The target is a MoaD/ThiS family protein from Chitinophagaceae. Its site combines a hydrophobic patch of strand residues, a polar loop and the C-terminal tail.

Target sequence: MITVLFFGKLAEIAGAKAELQAVASTDELLEQLRLQYPALAAEKYIVAVDKKTITGNTSLTDHCTVALLPPFSGG

The binder is an antibody Fv, with heavy (HC) and light (LC) chains each numbered sequentially.

Starting sequences: VH: QVQLVQSGAEVKKPGASVKVSCKASGYTFTDYVMHWVRQAPGQGLEWMGYIKPEDGVTKYNEKFKGKATMTSDTSASTAYMELSSLRSDDTAVYYCARGGEHYYEALDYWGQGTTVTVSS VL: DIVMTQSPSTLSASVGDRVTITCKASQSVFWLLAWYQQKPGKAPKLLISNADDLQSGVPSRFSGSGSGTEFTLTISSLQPDDFATYFCQQYMSETYTFGQGTKLEIK

Structure prediction before any mutation:
Amino acid sequence: MITVLFFGKLAEIAGAKAELQAVASTDELLEQLRLQYPALAAEKYIVAVDKKTITGNTSLTDHCTVALLPPFSGG
Amino acid sequence: QVQLVQSGAEVKKPGASVKVSCKASGYTFTDYVMHWVRQAPGQGLEWMGYIKPEDGVTKYNEKFKGKATMTSDTSASTAYMELSSLRSDDTAVYYCARGGEHYYEALDYWGQGTTVTVSS
Amino acid sequence: DIVMTQSPSTLSASVGDRVTITCKASQSVFWLLAWYQQKPGKAPKLLISNADDLQSGVPSRFSGSGSGTEFTLTISSLQPDDFATYFCQQYMSETYTFGQGTKLEIK
């Protein structure tokens, strides 16, 4: 199982937390999240794996935590 | 090596304005958010807001809306903060500090601080 | 705004002591918490990010722990260079907030 945390306005779409079956990579995870929560496709976010921000497709391990954080929007 | 160099100390009268500069070097200026932090004499740290040099987007602490204006000049790798209608309780040290690009990160590099003194 | 409350406000200790400073958040900030050290007349210096990640060049006697709403900065064996004011700060919200500070003084 992989734990996914949704921050800020992303939590309004998906709730604060989701549990998903382990997948091998962040690209696969994000694809499954977009299928389950279609409104995510219109959103920008930054991905962190086990507290570390990533910039590209990254390998995932079982029981890791993935966080989706909205970029700074201002105001 | 990352460096933030701020403009020198300022002494102002009430009602004046001051513009503090923060020149960045050692990194790509537009990749990181620039924050401003205030410290009144003998007091703690107070977050004032940020500017994203990439697109000029700002966010202000509500306390400083109408008081502070944050801008940047990407060609000079310099962030600015202007304080308007100065009052004696605006006397403080003002820091610039580097944060993350599009996500929440700590303030890893700080300018040396600019002392602004407002006295009649 | 997320309120950050530090305790104690002032702490007196001797060289060699183990020192603990606590930071409480008014709501969960997960791991998105930093600790800063500030000496008189100087800018704050980042010590710890993400609750427990020691910054490069920071002595290993400093450590951070906690998650959610309660966090601890520990100095395992206090050195003369460690007498300073310490601040916690959350960055889970786009609106950053600092704790009020803890002044660590020589006993």
């Amino acid at each position: 199982m992989i734990t996914v945390l949704f921050f800020g306005k992303l939590a309004e779409i998906a709730g604060a937390k989701a549990e998903l079956q382990a997948v091998a990579s962040t690209d696969e995870l994000l694809e499954q999240l977009r299928l389950q929560y279609p409104a995510l496709a219109a959103e920008k976010y930054i991905v962190a794996v086990d507290k570390k921000t990533i910039t590209g497709n990254t390998s995932l391990t079982d029981h890791c935590t993935v966080a989706l954080l909205p970029p700074f929007s201002g105001g | 090596q990352v460096q933030l160099v701020q403009s020198g100390a300022e002494v102002k009268k009430p009602g004046a304005s001051v513009k503090v500069s923060c020149k960045a070097s050692g990194y790509t200026f537009t990749d990181y958010v620039m924050h401003w932090v205030r410290q009144a004499p003998g007091q703690g740290l107070e977050w004032m807001g940020y500017i994203k040099p990439e697109d000029g987007v700002t966010k202000y602490n509500e306390k400083f809306k109408g008081k502070a204006t944050m801008t940047s000049d990407t060609s000079a790798s310099t962030a600015y903060m202007e304080l308007s209608s100065l009052r004696s309780d605006d006397t403080a040290v003002y820091y610039c500090a580097r944060g993350g690009e599009h996500y929440y990160e700590a303030l890893d590099y700080w300018g040396q601080g600019t002392t602004v003194t407002v006295s009649s | 705004d997320i309120v950050m409350t530090q305790s104690p406000s002032t702490l007196s200790a001797s060289v060699g002591d183990r020192v603990t400073i606590t930071c409480k958040a008014s709501q969960s900030v997960f791991w998105l918490l930093a600790w800063y050290q500030q000496k008189p007349g100087k800018a704050p210096k980042l010590l710890i990010s993400n609750a427990d990640d020691l910054q490069s060049g920071v002595p290993s006697r400093f450590s951070g722990s906690g998650s959610g709403t309660e966090f601890t900065l520990t100095i395992s064996s206090l050195q003369p260079d460690d007498f300073a004011t310490y601040f916690c700060q959350q960055y889970m919200s786009e609106t950053y907030t600092f704790g009020q500070g803890t002044k660590l003084e020589i006993k």

On the target, the patch comprises Leu5, Phe7, Ile46, Ala67 and Leu69, the loop runs from Lys51 to Thr55, and the tail contributes Pro70 and Phe72 through Gly75. Binder residues always carry an HC or LC prefix.

All structures and changes in binding described here are computed predictions rather than measurements. Each variant is compared with the parent sequence, meaning the best design up to that point.

## HC Val33Tyr + HC Tyr103Gly

HC Val33, in CDR-H1, rests against target Phe72, while HC Tyr103, in CDR-H3, lies against target Ile46. In this double variant, predicted recognition of the target is far better, and it becomes the parent sequence.

HC Tyr33 keeps the Phe72 contact, and HC Gly103 only grazes that ring. Hydrogen bonds appear from HC His102 to target Thr55, HC Glu105 to target Thr53, and framework residue HC Lys65 to the target Gly75 backbone, although the LC loses some packing against the patch. Removing a bulky side chain may let CDR-H3 settle against the polar loop, but neither mutation can be credited alone.

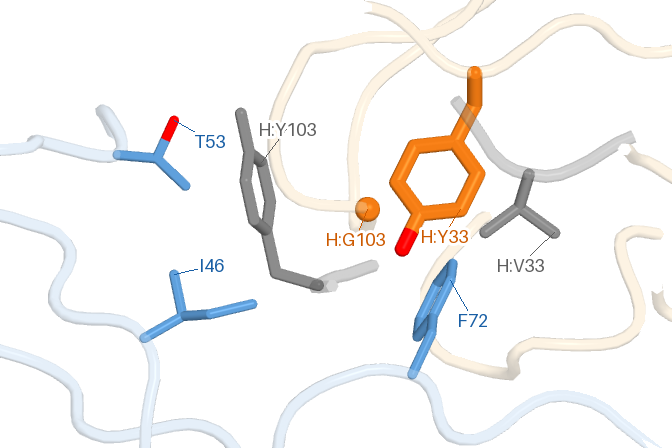
HC Val33Tyr + HC Tyr103Gly near target Ile46, Thr53 and Phe72, with old side chains gray, new ones orange and target residues blue. Here and below, any dashes link polar atoms that lie close in one sampled model; the text follows the consensus of the predictions, so the two can differ.

## HC Tyr104Gly + LC Phe30Ala

HC Tyr104, in CDR-H3, touches target Ile46, Leu69, Pro70 and Phe72 and hydrogen-bonds to the Pro70 backbone. LC Phe30, in CDR-L1, meets target Phe7. The pair is worth a look, because it greatly impairs predicted binding. The parent sequence stays.

No reliable model of the complex emerges. Losing the well-connected tyrosine is a plausible cause, though this variant cannot separate the mutations.

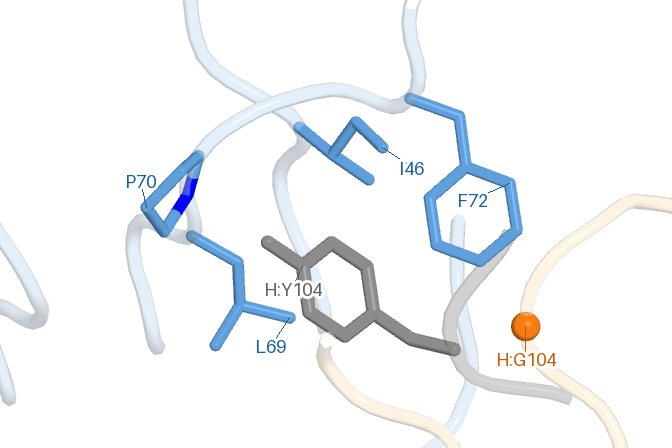
HC Tyr104Gly with target Ile46, Leu69, Pro70 and Phe72.

## HC Thr58Lys

HC Thr58, in CDR-H2, shares a backbone-to-backbone hydrogen bond with target Gly75. With HC Thr58Lys, modelled binding holds steady, and the mutation is not kept.

The bond persists. Since it uses only main-chain atoms, the side chain probably matters little.

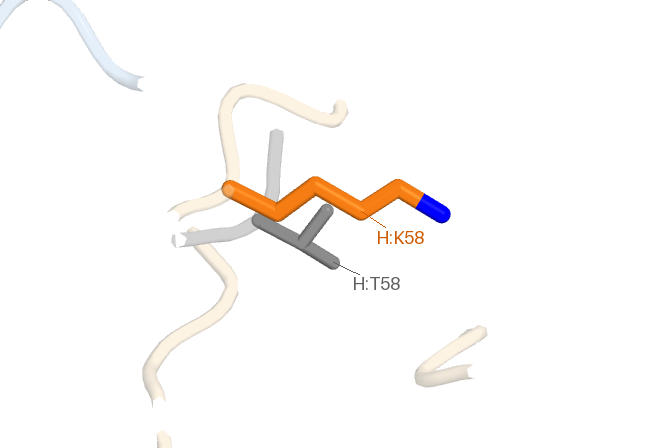
HC Thr58Lys, with no target residue near enough to be drawn.

## LC Phe30Tyr

This mutation adds a hydroxyl to the LC Phe30 ring, which leans on target Phe7. In its presence, predicted binding appears unaffected, so the parent sequence stands.

The tyrosine reaches target Leu5 as well as Phe7. Extra contact from this position apparently brings no net benefit.

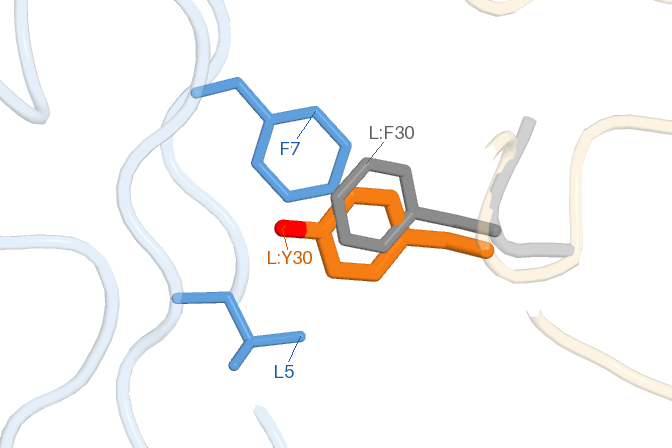
LC Phe30Tyr beside target Leu5 and Phe7.

## HC Tyr33Leu

HC Tyr33 presses against target Phe72, and leucine replaces its ring with a branched aliphatic group. In the HC Tyr33Leu variant, computed recognition is intact but no better, and tyrosine stays.

Leucine hardly reaches Phe72. HC His102 gains a main-chain hydrogen bond with that residue but loses its bond to target Thr55. The bond from HC Lys65 to target Gly75 and one from LC Glu94 to target Ser73 also disappear. These shifts may offset one another, and an aromatic ring seems dispensable here.

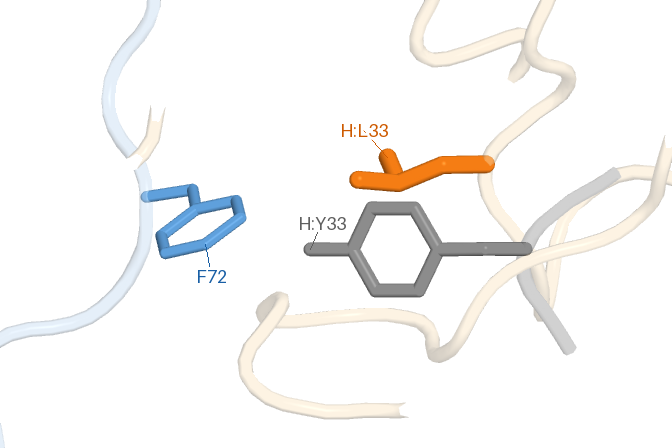
HC Tyr33Leu next to target Phe72.

## HC Tyr104Leu + LC Trp31Phe

HC Tyr104 bridges the target's patch and tail, while LC Trp31, in CDR-L1, covers target Leu5, Phe7, Lys51 and Ala67. The combination deserves attention, because it is predicted to impair binding severely. Neither mutation is kept.

The bound arrangement is too uncertain to interpret. Both replacements are hydrophobic but smaller, suggesting that hydrophobicity alone is insufficient at one or both positions.

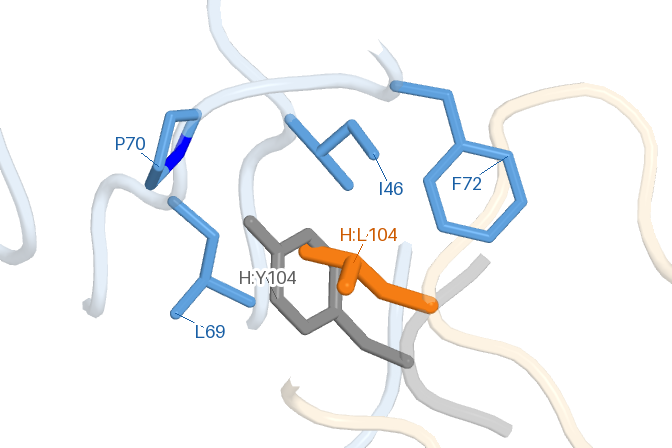
HC Tyr104Leu among target Ile46, Leu69, Pro70 and Phe72.

## HC Val57Met

HC Val57, in CDR-H2, only brushes target Ser73 and Gly74. With HC Val57Met, predicted binding improves, and the mutation joins the parent sequence.

Methionine lies along target Phe72, Ser73 and Gly74. Its longer, flexible side chain probably fills space that valine cannot reach, outweighing a lost hydrogen bond from HC Tyr50 to the Gly74 backbone.

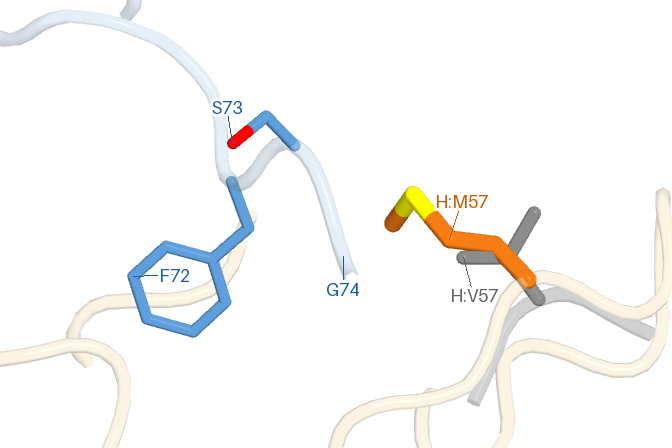
HC Val57Met alongside target Phe72, Ser73 and Gly74.

## LC Phe30Ala

Here LC Phe30, which contacts target Phe7, is trimmed to a methyl side chain. In the presence of LC Phe30Ala, modelled binding appears enhanced, and this variant becomes the parent sequence.

Alanine still touches Phe7, so the contacts do not explain the gain; perhaps a large ring crowds this spot. The result also points to HC Tyr104Gly as the likely source of harm in the earlier pairing.

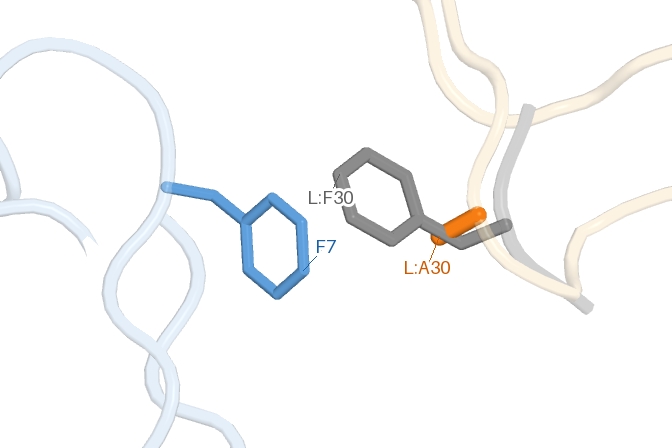
LC Phe30Ala beside target Phe7.

## LC Glu94Gln

LC Glu94, in CDR-L3, touches target Phe72 and hydrogen-bonds to the Ser73 side chain and the backbones of Ser73 and Gly74. In the LC Glu94Gln variant, predicted recognition is far poorer, so glutamate is retained.

Glutamine keeps the Phe72 contact but bonds only to the Ser73 backbone. HC Lys65 loses its bond to target Gly75, while HC Tyr104 picks up target Ile46. A carboxylate accepts hydrogen bonds through both oxygens, so it probably holds the tail in a way that a neutral amide of similar size cannot.

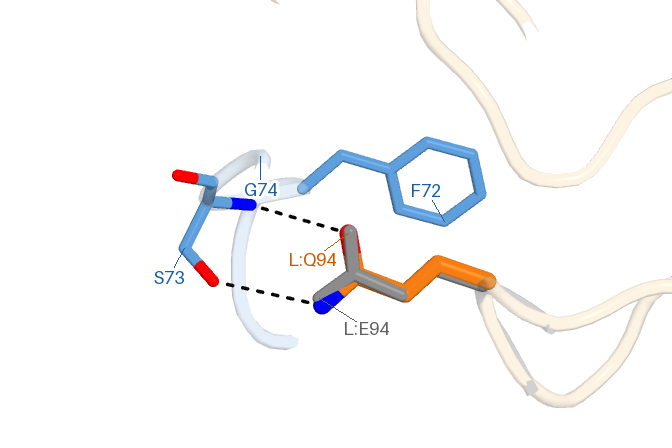
LC Glu94Gln with target Phe72, Ser73 and Gly74.

## HC His102Ser

HC His102, in CDR-H3, sits against target Ile46 and Thr53 and hydrogen-bonds to Thr55. The change to serine is worth a look, because it leaves computed binding about where it was. Histidine stays.

Serine keeps only the Ile46 contact. HC Tyr104 now also reaches Ile46, and LC Trp31 bonds to the target Lys51 backbone, which may compensate.

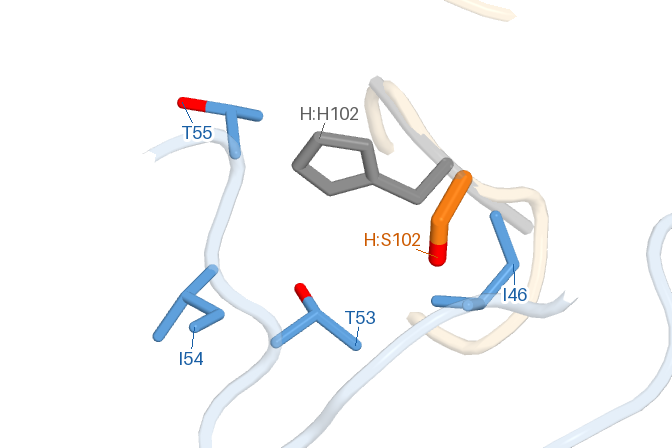
HC His102Ser near target Ile46, Thr53, Ile54 and Thr55.

## HC Met57Glu + LC Ala30Ile

HC Met57 follows the target's tail from Phe72 to Gly74, and LC Ala30 touches target Phe7. With both mutations, predicted binding weakens sharply, and the parent sequence is unchanged.

HC Glu57 contacts only Gly74. LC Ile30 still meets Phe7, but LC Trp31 no longer does, and HC Lys65 loses its bond to target Gly75. A charged group may suit the Phe72 ring poorly, and branched isoleucine may displace the neighboring tryptophan. Either or both could be responsible.

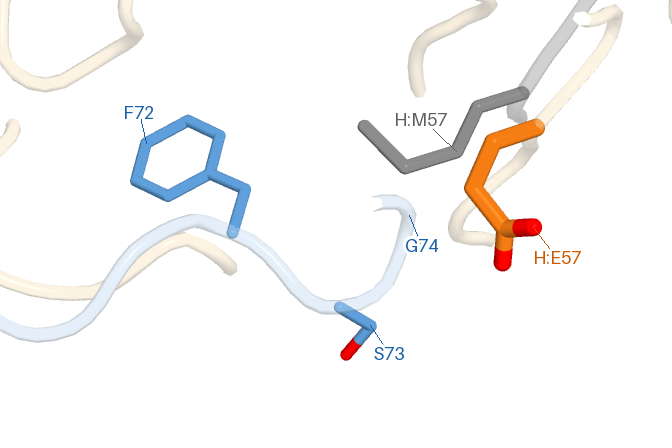
HC Met57Glu alongside target Phe72, Ser73 and Gly74.

## HC Tyr104Val + LC Ser93Phe

In the current parent sequence, HC Tyr104 contacts target Leu69, Pro70 and Phe72 and bonds to the Pro70 backbone. LC Ser93, in CDR-L3, skims Phe72. In the presence of this pair, modelled binding appears greatly diminished, and neither is carried forward.

The binder cannot be placed with confidence. Valine lacks tyrosine's reach and hydroxyl, a likely cost, although the added phenylalanine could also crowd the tail.

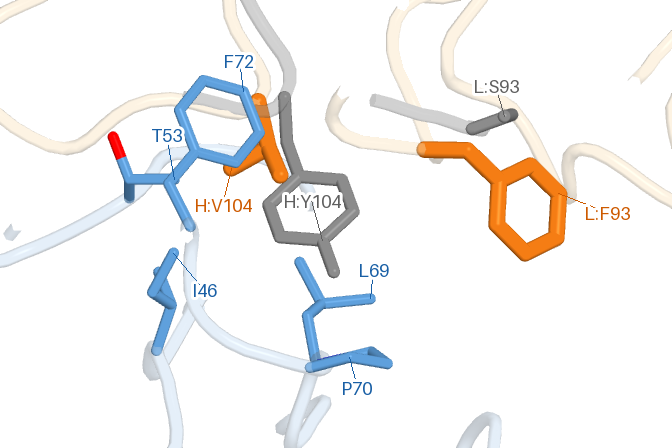
HC Tyr104Val + LC Ser93Phe with target Ile46, Thr53, Leu69, Pro70 and Phe72.

## HC Gly103Asn

HC Gly103 makes only glancing contact with target Thr53 and Phe72. In the HC Gly103Asn variant, predicted recognition is poorer, so glycine remains.

Asparagine contacts target Ile46 and Phe72 and bonds to the Phe72 backbone, and HC Tyr104 also gains Ile46. However, HC Tyr33 loses Phe72, and HC Met57 loses both Phe72 and Ser73. The new side chain seems to make its contacts at the expense of more useful ones.

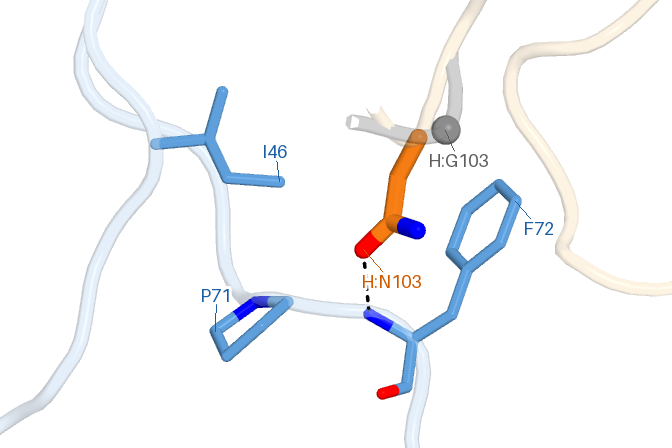
HC Gly103Asn near target Ile46, Pro71 and Phe72.

## HC Tyr104His

A smaller, more polar ring replaces HC Tyr104, which nestles against target Leu69, Pro70 and Phe72. The mutation merits a look, because it impairs predicted binding. Tyrosine is kept.

Histidine preserves the Leu69 and Phe72 contacts and the hydrogen bond to the Pro70 backbone, but loses the packing against Pro70. Aromatic rings pair well with proline, so tyrosine probably contributes through its ring surface as well as its hydroxyl.

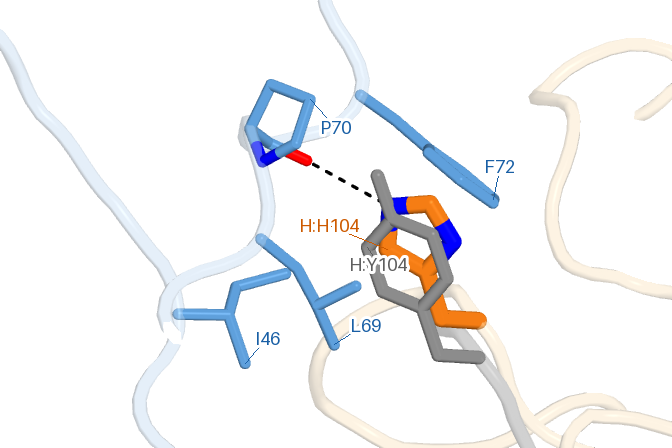
HC Tyr104His among target Ile46, Leu69, Pro70 and Phe72.

## LC Trp31Phe

LC Trp31 spans target Leu5, Phe7, Lys51 and Ala67. With LC Trp31Phe alone, computed binding weakens greatly, and tryptophan is retained.

Phenylalanine touches only Lys51, and the salt bridge between LC Asp53 and target Lys52 is lost. The broad indole seems necessary to reach the hydrophobic patch and the loop at once.

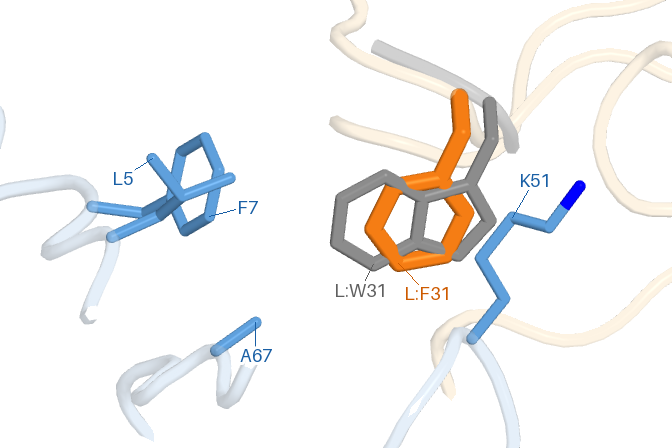
LC Trp31Phe with target Leu5, Phe7, Lys51 and Ala67.

## What the target wants from a binder

The best design of the series carries HC Val33Tyr + HC Val57Met + HC Tyr103Gly + LC Phe30Ala. It is predicted to bind far better than the start, and its interface is modelled with confidence.

Final sequences: VH: QVQLVQSGAEVKKPGASVKVSCKASGYTFTDYYMHWVRQAPGQGLEWMGYIKPEDGMTKYNEKFKGKATMTSDTSASTAYMELSSLRSDDTAVYYCARGGEHGYEALDYWGQGTTVTVSS VL: DIVMTQSPSTLSASVGDRVTITCKASQSVAWLLAWYQQKPGKAPKLLISNADDLQSGVPSRFSGSGSGTEFTLTISSLQPDDFATYFCQQYMSETYTFGQGTKLEIK

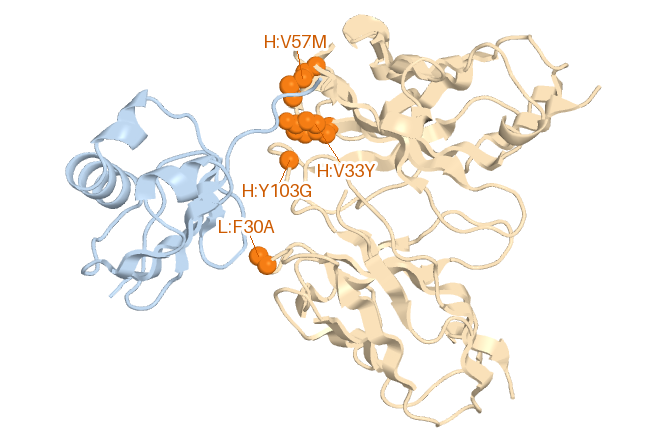
The whole final complex, with the target pale blue, the binder pale orange and side chains that differ from the start as orange spheres.

The predictions favor large aromatic anchors: LC Trp31 over target Leu5, Phe7 and Ala67, and HC Tyr104 against target Leu69, Pro70 and Phe72. Along the tail, they favor the carboxylate of LC Glu94 for hydrogen bonding and the long, nonpolar HC Met57 for packing. HC Tyr50 and LC Tyr96 also flank target Phe72, and LC Asp52 and LC Asp53 pair with target Lys51 and Lys52, though no variant tests these binder positions.

Beside the anchors, the predictions prefer small residues, namely LC Ala30 and HC Gly103. HC positions 33, 58 and 102 tolerate the single substitutions tried. The changes they disfavor are shrinking either anchor, neutralizing LC Glu94 and adding bulk at HC position 103. Less certainly, since the two are tested only together, they also argue against a negative charge at HC position 57 or a branched side chain at LC position 30.